Side-chain edits in a minibinder for an MTTase N-terminal domain

The starting design is a helical minibinder of 66 residues, set against the MTTase N-terminal domain of tRNA-2-methylthio-N(6)-dimethylallyladenosine synthase from Bdellovibrio bacteriovorus. All structures and outcomes here are model predictions, not experimental measurements.

Target sequence: RGVYISTYGCQMNVNDTERMYALLEMQNFVPVTDPKKASLIIINSCSVREKPVHKVYSEVGTYKYMKRKNPELKIGVGGCVGQQEKENLMKTQPMIDFVFGTDQIDSLPQLVAKSFA

Starting design: SRKEFEELKKELIKMVDLGEPINNLLVFLRMAKNKNDPEFKKLKKKLEEAHEKGLSKKEVKELIRQ

Folding the sequences together gives this model.
């Protein structure tokens, strides 16, 4: 299974994405550079900057189309945006399968496994 | 090796053409097995500076091709 993590924000988001990839590789996911090849897409964004929030909405819209063609595709949202927008984001963007905060990265493998169950 | 670096640059160009954020390129570079090679470190620094300056897709691709 391919995993693609789209990363917005600062160097802390870059560090977090590297950690997410490492955790998911232990669960037999293979990092991919093309989201069209992924079974799991994660958007890692921070709400400290208004621009990343807008990027999340735009990117989710793109993946909605891909999910229609591949119903097994799972979409997650993390980072500060995931922690702050949690209820609102899933309410307005129903194609999102799970949302997690910055303090939940170590639980990501369990969240992903639950989503594919 | 030089062949691996050229293949890396081709992949980064594809990522830019797909509209991926520059941070995705930085993550990809940090995960490469040759990440400690001087050429990889130099390109990483250029991309970090490009991110701070808000360079265009065309400018980012030009930096990668150098």
């Amino acid at each position: 299974r391919g995993v693609y993590i789209s990363t917005y924000g600062c160097q802390m988001n870059v560090n977090d994405t590297e950690r997410m990839y490492a955790l998911l590789e232990m669960q037999n996911f293979v990092p991919v550079t093309d989201p069209k090849k992924a079974s799991l897409i994660i958007i890692n964004s921070c709400s400290v900057r208004e621009k990343p929030v807008h990027k999340v909405y735009s990117e989710v819209g793109t993946y909605k189309y891909m999910k229609r063609k591949n119903p097994e595709l799972k979409i997650g949202v993390g980072g500060c945006v995931g922690q702050q927008e949690k209820e609102n984001l899933m309410k307005t963007q129903p194609m999102i399968d799970f949302v997690f905060g910055t303090d939940q990265i170590d639980s990501l493998p369990q969240l992903v496994a639950k989503s594919f169950a | 090796s030089r062949k691996e670096f050229e293949e890396l640059k081709k992949e980064l160009i594809k990522m830019v053409d797909l509209g991926e954020p520059i941070n995705n390129l930085l993550v990809f570079l940090r995960m490469a097995k040759n990440k400690n090679d001087p050429e990889f470190k130099k390109l990483k620094k250029k991309l970090e500076e490009a991110h701070e300056k808000g360079l265009s897709k065309k400018e980012v691709k030009e930096l990668i091709r150098q």

The binder's second helix supplies most of the interface. Its N23 and N24 hydrogen-bond to the target backbone where the strand from Y4 to T7 runs into a loop. Further along, binder V27, R30 and M31 face the target helix bearing V14, E18 and Y21. In the loop before the second helix, binder E20 and P21 meet target Y4 and Y8. The binder's first helix rests E11, M15 and L18 on the target loop at T33 and D34.

Each variant is made from the best design so far, called the template, and compared with it. All edits are to the binder.

1. The first variant is E20M/N23A/N24Y. In the template, E20 and N24 hydrogen-bond to target Y4, while N23 and N24 bond to the target backbone at G9 and T7, respectively. Computed binding goes down sharply, and the template stays. The variant has no reliable placement, so its contacts are unknown. Loss of the polar network is a likely cause, though the three edits cannot be separated.

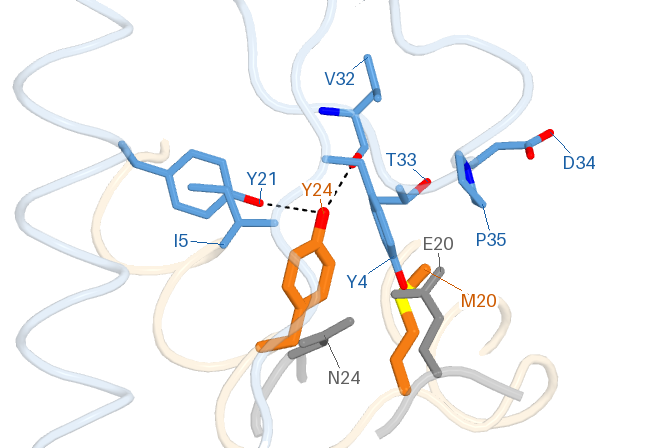
N24Y and E20M near target Y4, Y21 and T33, with old side chains in gray, new ones in orange and target residues in blue. These views use one predicted model apiece and draw its polar contacts as dashes; the text counts only contacts that most of the models share.

2. R30V/E48Q changes an arginine that lies against target V14, hydrogen-bonds to N15 and forms a salt bridge with E18, plus a third-helix glutamate that grazes target Q11. The result is a large drop in computed binding, with no dependable pose. Valine has neither arginine's reach nor its charge, which makes R30V the stronger suspect.

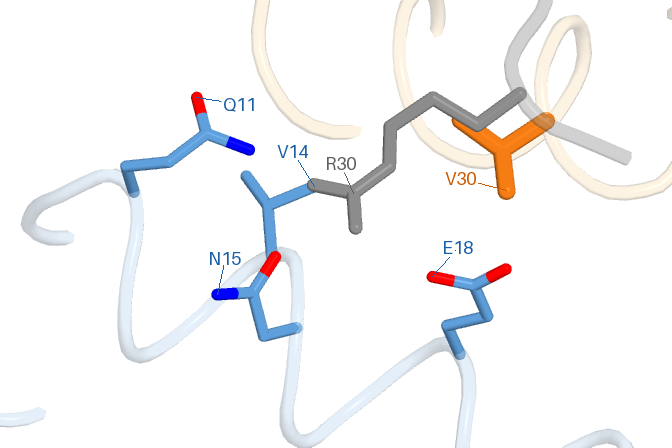
R30V beside target Q11, V14, N15 and E18.

3. N24F/V27T/F28H falls entirely within the second helix. N24 bonds to target Y4 and T7, V27 nestles among target V14, T17 and Y21, and F28 leans on target T33. Computed binding goes far down, and the binder's position is uncertain. The edits may mismatch the surface in both directions, removing hydrogen-bonding groups at the strand while adding polarity where nonpolar side chains sat.

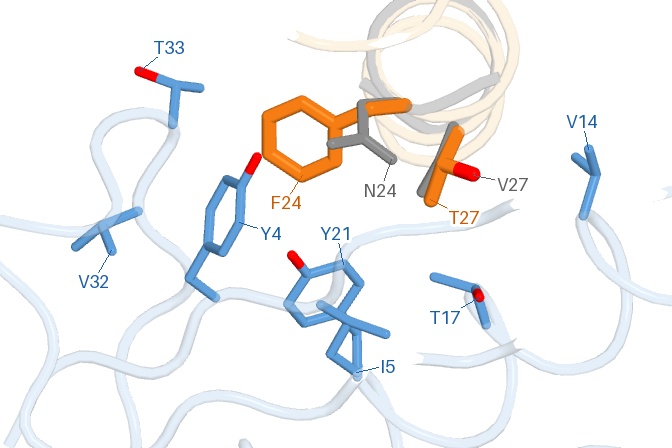
N24F and V27T laid onto the template's pose, with target Y4, V14, T17 and Y21.

4. In F28N/M31W, the residues replaced are a phenylalanine touching target T33 and a methionine touching target Y21 and P31. Computed binding falls steeply, and no convincing complex emerges. Asparagine offers less packing surface than phenylalanine, and a rigid tryptophan may not fit where methionine can bend.

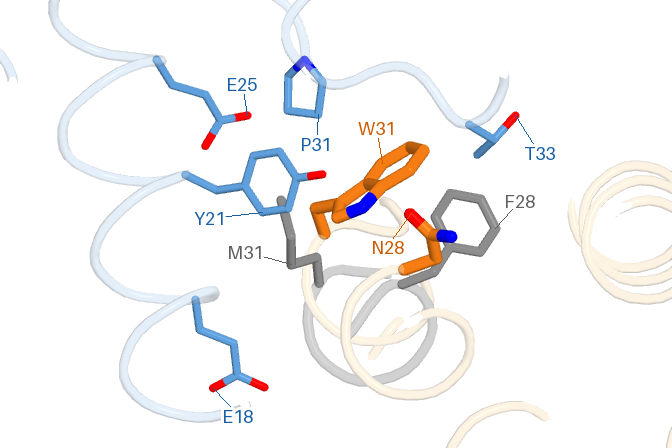
M31W and F28N with target Y21, E25, P31 and T33.

5. E20W/N23H/R30I alters the side chains that hydrogen-bond to target Y4, G9 and N15, respectively. Down goes computed binding, by a wide margin, leaving no trustworthy contacts to inspect. Isoleucine cannot keep the salt bridge to target E18, and the two new rings probably cannot reproduce the original bonding geometry.

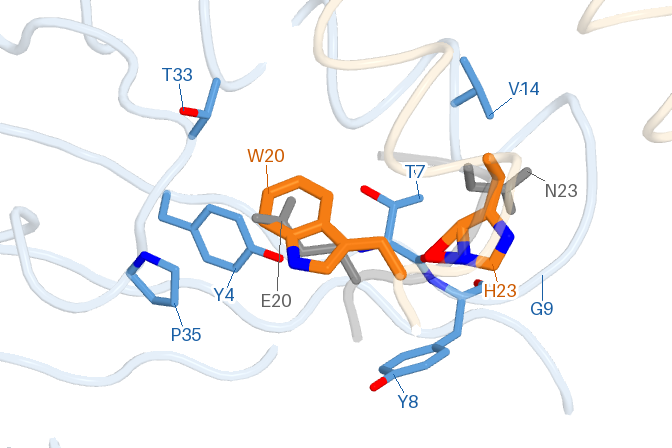
N23H and E20W near target Y4, T7, G9 and V14.

6. Next comes V27E/H51N. V27 sits against target V14, T17 and Y21, whereas H51, in the third helix, only brushes target G9. Computed binding goes down heavily, and the pose is unresolved. A plausible reason is the cost of stripping water from a glutamate in a largely nonpolar site, close to the target's own acidic E18.

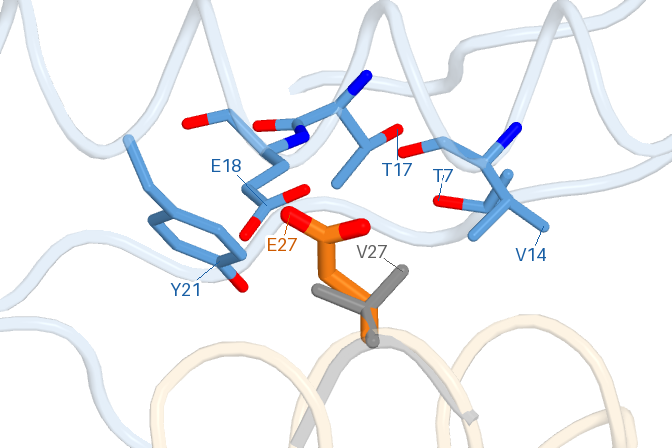
V27E superimposed on the template's pose, among target V14, T17, E18 and Y21.

7. E20L/N23T/R30Y revisits the partners of target Y4, the G9 backbone and the N15 and E18 pair. The variant loses much of its computed binding and has no settled placement. Threonine and tyrosine can both form hydrogen bonds, but polarity alone may be insufficient: threonine is shorter than asparagine, and tyrosine lacks arginine's charge. Leucine's side chain cannot hydrogen-bond at all.

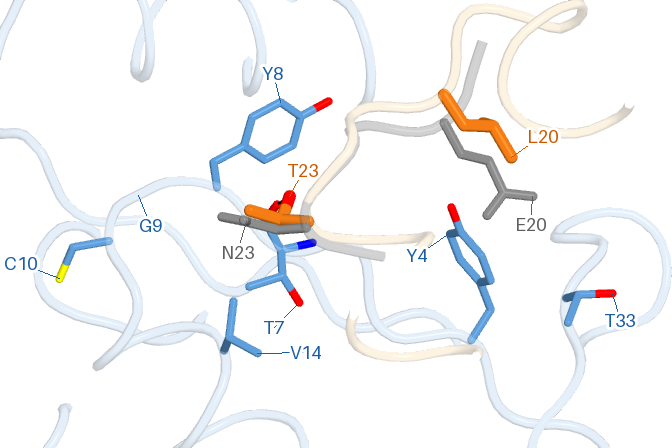
N23T and E20L alongside target Y4, T7, G9 and V14.

8. E11L/P21Y/V27D spans three parts of the interface. E11 hydrogen-bonds to target T33, P21 rests on target Y8, and V27 meets the target helix. Computed binding drops a long way, with no credible pose. An acid at binder position 27 is again a suspect, although removing proline could also loosen the binder's loop.

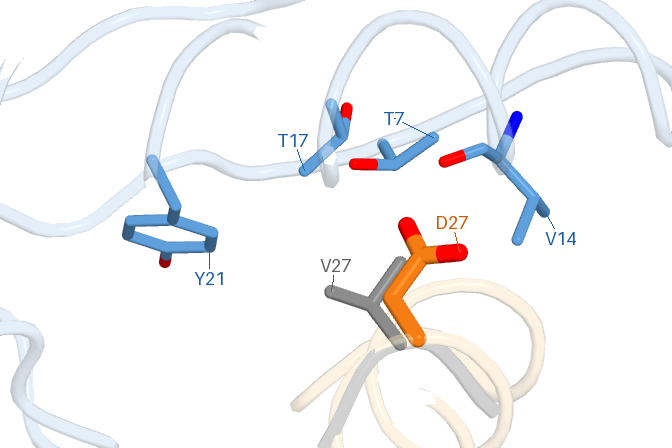
V27D placed on the template's pose, with target T7, V14, T17 and Y21.

9. L18I/N23Y/N24F replaces the leucine against target D34 and the asparagines bonded to the target backbone at G9 and T7. Computed binding goes down greatly, and the new contacts cannot be assigned. Exposed backbone generally suits compact polar partners, so aromatic rings may crowd it while leaving its bonding groups unsatisfied.

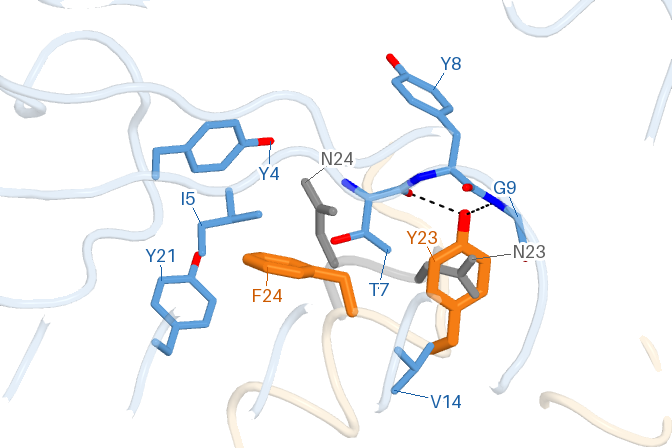
N23Y and N24F by target Y4, T7, Y8 and G9.

10. L18F/F28V enlarges the side chain touching target D34 and shrinks one touching target T33. A steep decline in computed binding follows, without a well-defined complex. Both edits keep nonpolar character, which suggests that shape matters here, whether for meeting the target loop or for packing the binder's own helices.

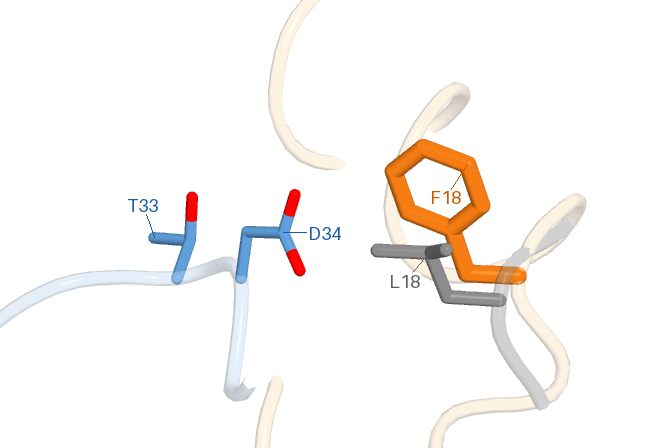
L18F next to target T33 and D34.

11. E20D/R30K retains the charges of the glutamate bonded to target Y4 and the arginine engaging target V14, N15 and E18. Computed binding goes down, though less severely than in the preceding variants. The pose is still unreliable. Charge seems to be only part of the requirement, since aspartate is shorter than glutamate and lysine lacks arginine's broad hydrogen-bonding head.

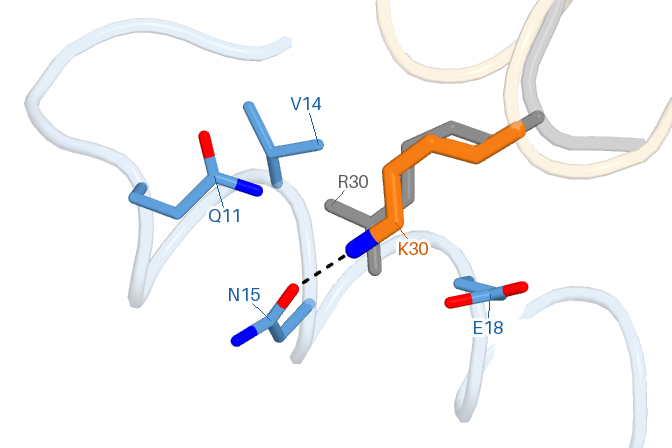
R30K facing target Q11, V14, N15 and E18.

12. L8A/N24T changes a first-helix leucine with no persistent target contact and the asparagine that bonds to target Y4 and T7 and touches S6. Computed binding goes up, and this variant becomes the template. T24 keeps the bond to the target T7 backbone but not that to Y4, while A8 makes no lasting contact. Binder L18 shifts from target D34 to P35, and binder E20 gains a bond to target S6 while approaching the like-charged target E59. Threonine may be tolerated because it preserves the backbone bond, but these mixed changes do not show which edit brings the gain.

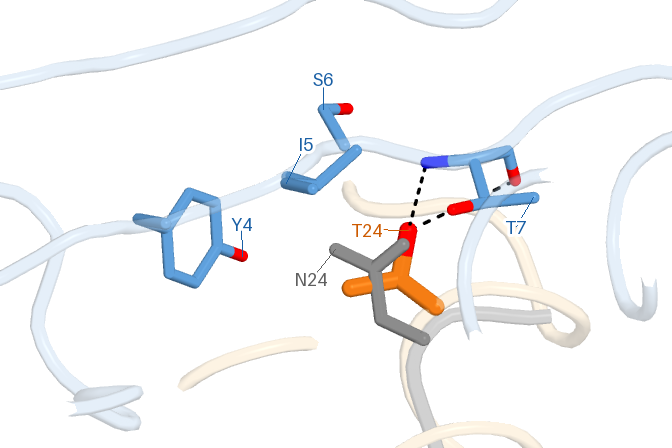
N24T against target Y4, I5, S6 and T7.

13. E20F/N23A/T24S is made on the new template. Here E20 bonds to target Y4 and S6, N23 to the backbone of target G9 and C10, and T24 to that of target T7. Computed binding falls far, and no firm pose remains. Serine retains a hydroxyl, but phenylalanine and alanine give up side-chain hydrogen bonding, which probably outweighs any relief of repulsion from target E59.

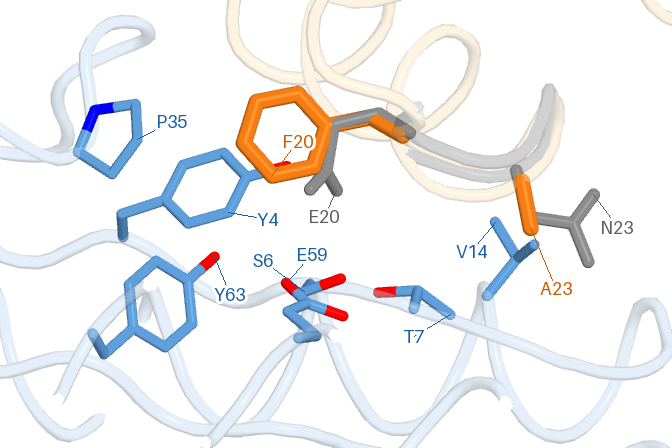
E20F and N23A with target Y4, S6, T7, V14 and E59.

14. E11F/E20V substitutes nonpolar residues for two glutamates, the first bonded to target T33 and the second to target Y4 and S6. This sends computed binding a long way down and leaves the placement in doubt. Those target residues all carry hydroxyl groups, which likely favor a hydrogen-bonding partner over a hydrocarbon.

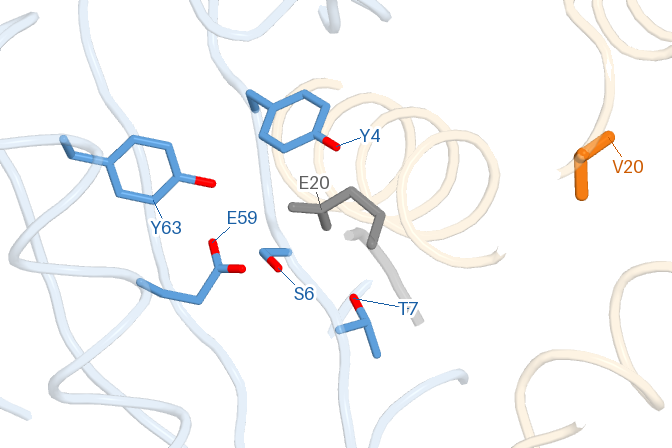
E20V overlaid on the template's pose, near target Y4, S6 and E59.

15. E11R/E20R reverses the charges of the same glutamates, one at target T33 and the other at target Y4 and S6, near E59. Computed binding goes down. R11 only skims target T33, while R20 bonds to target Y4 and lies against P35. Binder L18 loses its contact with target P35, and binder P21 gains one with target T7. The lost bonds to target T33 and S6 may cost more than the new packing returns.

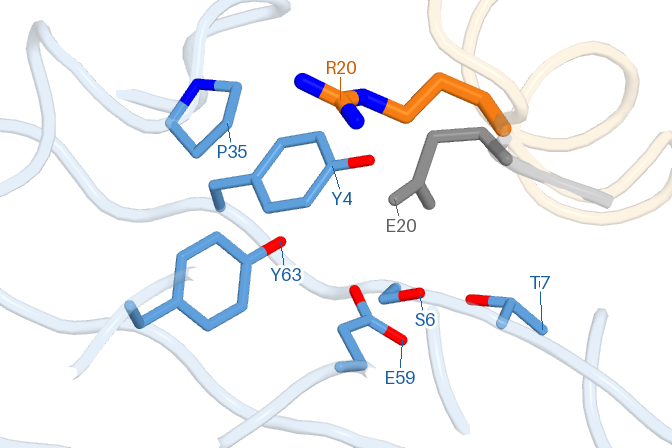
E20R among target Y4, S6, P35 and E59.

16. L18Q/F28M edits the leucine resting on target P35 and the phenylalanine that, in this template, contacts target Y4, Y21, V32 and T33. There is a large fall in computed binding, and the complex is poorly defined. Flexible methionine may fill the space less well than a flat ring, and glutamine is probably a poorer partner for proline than leucine is.

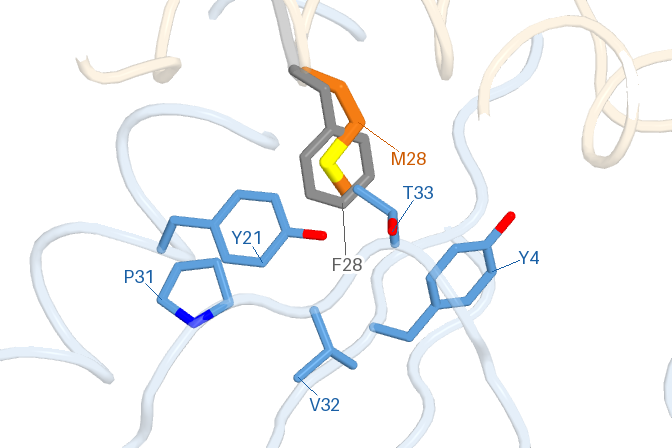
F28M surrounded by target Y4, Y21, P31, V32 and T33.

17. T24N/L26I/F28Y restores asparagine at one second-helix position and changes two others. T24 bonds to the target T7 backbone, L26 has no consistent target contact, and F28 touches target Y4, Y21, V32 and T33. Computed binding goes up sharply, making this variant, with A8 retained, the template. N24 bonds to target Y4 as well as T7, I26 grazes target V14, and Y28 rests on target T33. Binder L18 returns to target D34, binder P21 adds a contact with target T7, and binder E20 leaves both target S6 and E59. The restored bond and reduced repulsion may help, but the contacts largely resemble the starting design's and do not explain so large a gain.

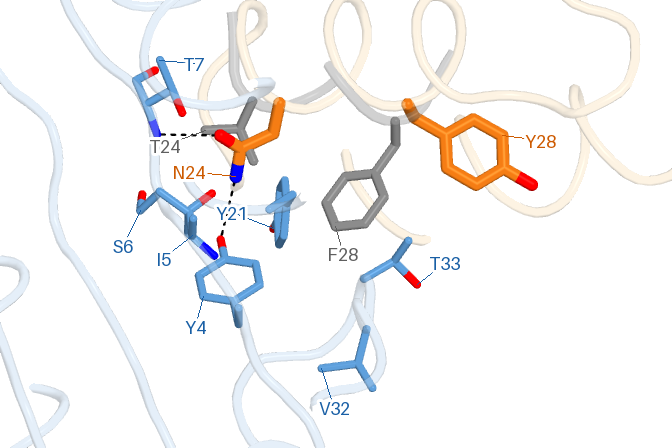
T24N and F28Y with target Y4, T7, Y21 and T33.

18. E20Y/I26N replaces the glutamate bonded to target Y4 and the isoleucine lightly touching target V14. Computed binding goes down steeply, with no secure pose, so the template stands. Losing the carboxylate is one possible cause. Asparagine also tends to favor helices less than isoleucine and could unsettle the second helix.

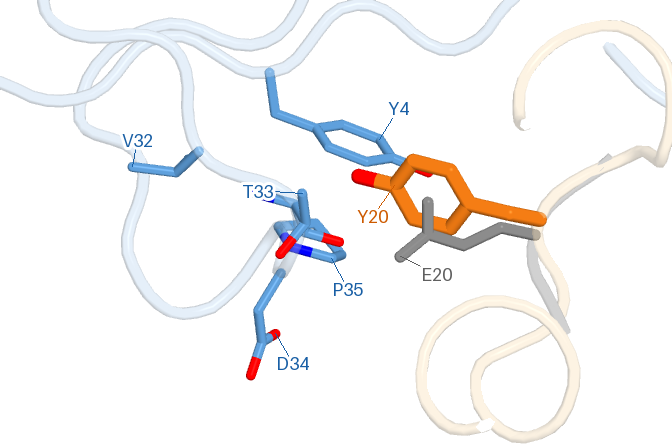
E20Y mapped onto the template's pose, beside target Y4, T33, D34 and P35.

19. M15Y/N24Y/M31E changes the methionines against target T33 and Y21, along with the asparagine linking target Y4 and T7. Computed binding ends up far below the template's, and the binder cannot be placed with confidence. A ring at binder position 24 may again obstruct the backbone bond, while glutamate probably suits the face of target Y21 less than methionine does.

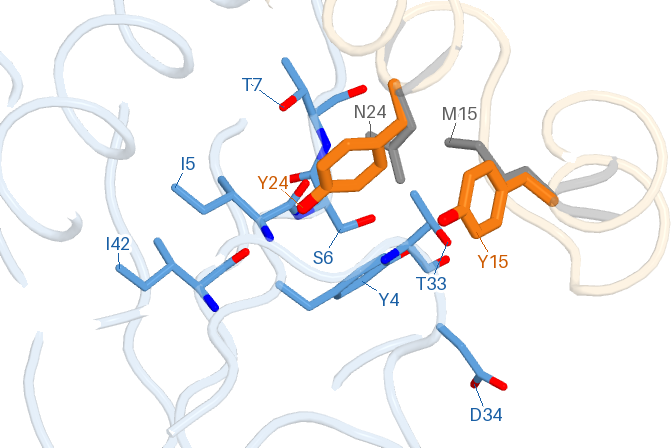
N24Y and M15Y laid over the template's pose, with target Y4, S6, T7 and T33.

The best design overall is variant 17, which differs from the start by L8A/L26I/F28Y. Its computed binding is far higher than the starting design's, and its interface is predicted with confidence.

Final design: SRKEFEEAKKELIKMVDLGEPINNLIVYLRMAKNKNDPEFKKLKKKLEEAHEKGLSKKEVKELIRQ

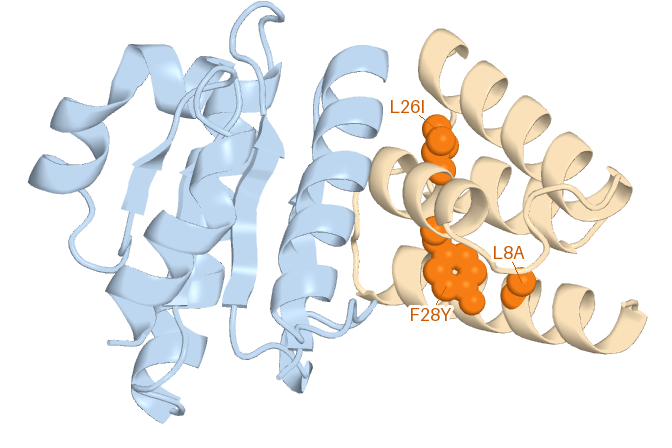
The whole final complex, with the target in pale blue, the binder in pale orange and the side chains changed by L8A/L26I/F28Y as orange spheres.

Along the target's strand and loop from Y4 to G9, the predictions favor well-fitted hydrogen-bonding side chains on the binder. These are glutamate at 20 for target Y4, asparagine at 23 for the target G9 backbone, and a compact polar residue at 24 for the target T7 backbone. Threonine can make that last bond, while asparagine also reaches target Y4. In the final design, binder H51 adds a bond to the target G9 backbone.

Against the target helix, the favored binder has a small nonpolar valine at 27, a flexible methionine at 31 for target Y21, and arginine at 30 for target N15 and E18. The target loop at T33 and D34 is met by binder E11, M15, L18 and an aromatic ring at 28. Binder A8, I26 and Y28 accompany the gains in computed binding, but none is tested alone.

Because every variant combines edits, the warnings are also inferences. The predictions disfavor aromatic rings at binder positions 23 and 24, acids at 27, nonaromatic residues at 28, and replacements for E20 or R30, including a pair that keeps both charges. They favor a binder that matches this target's polar groups in reach as well as chemistry and keeps nonpolar side chains against target V14 and Y21.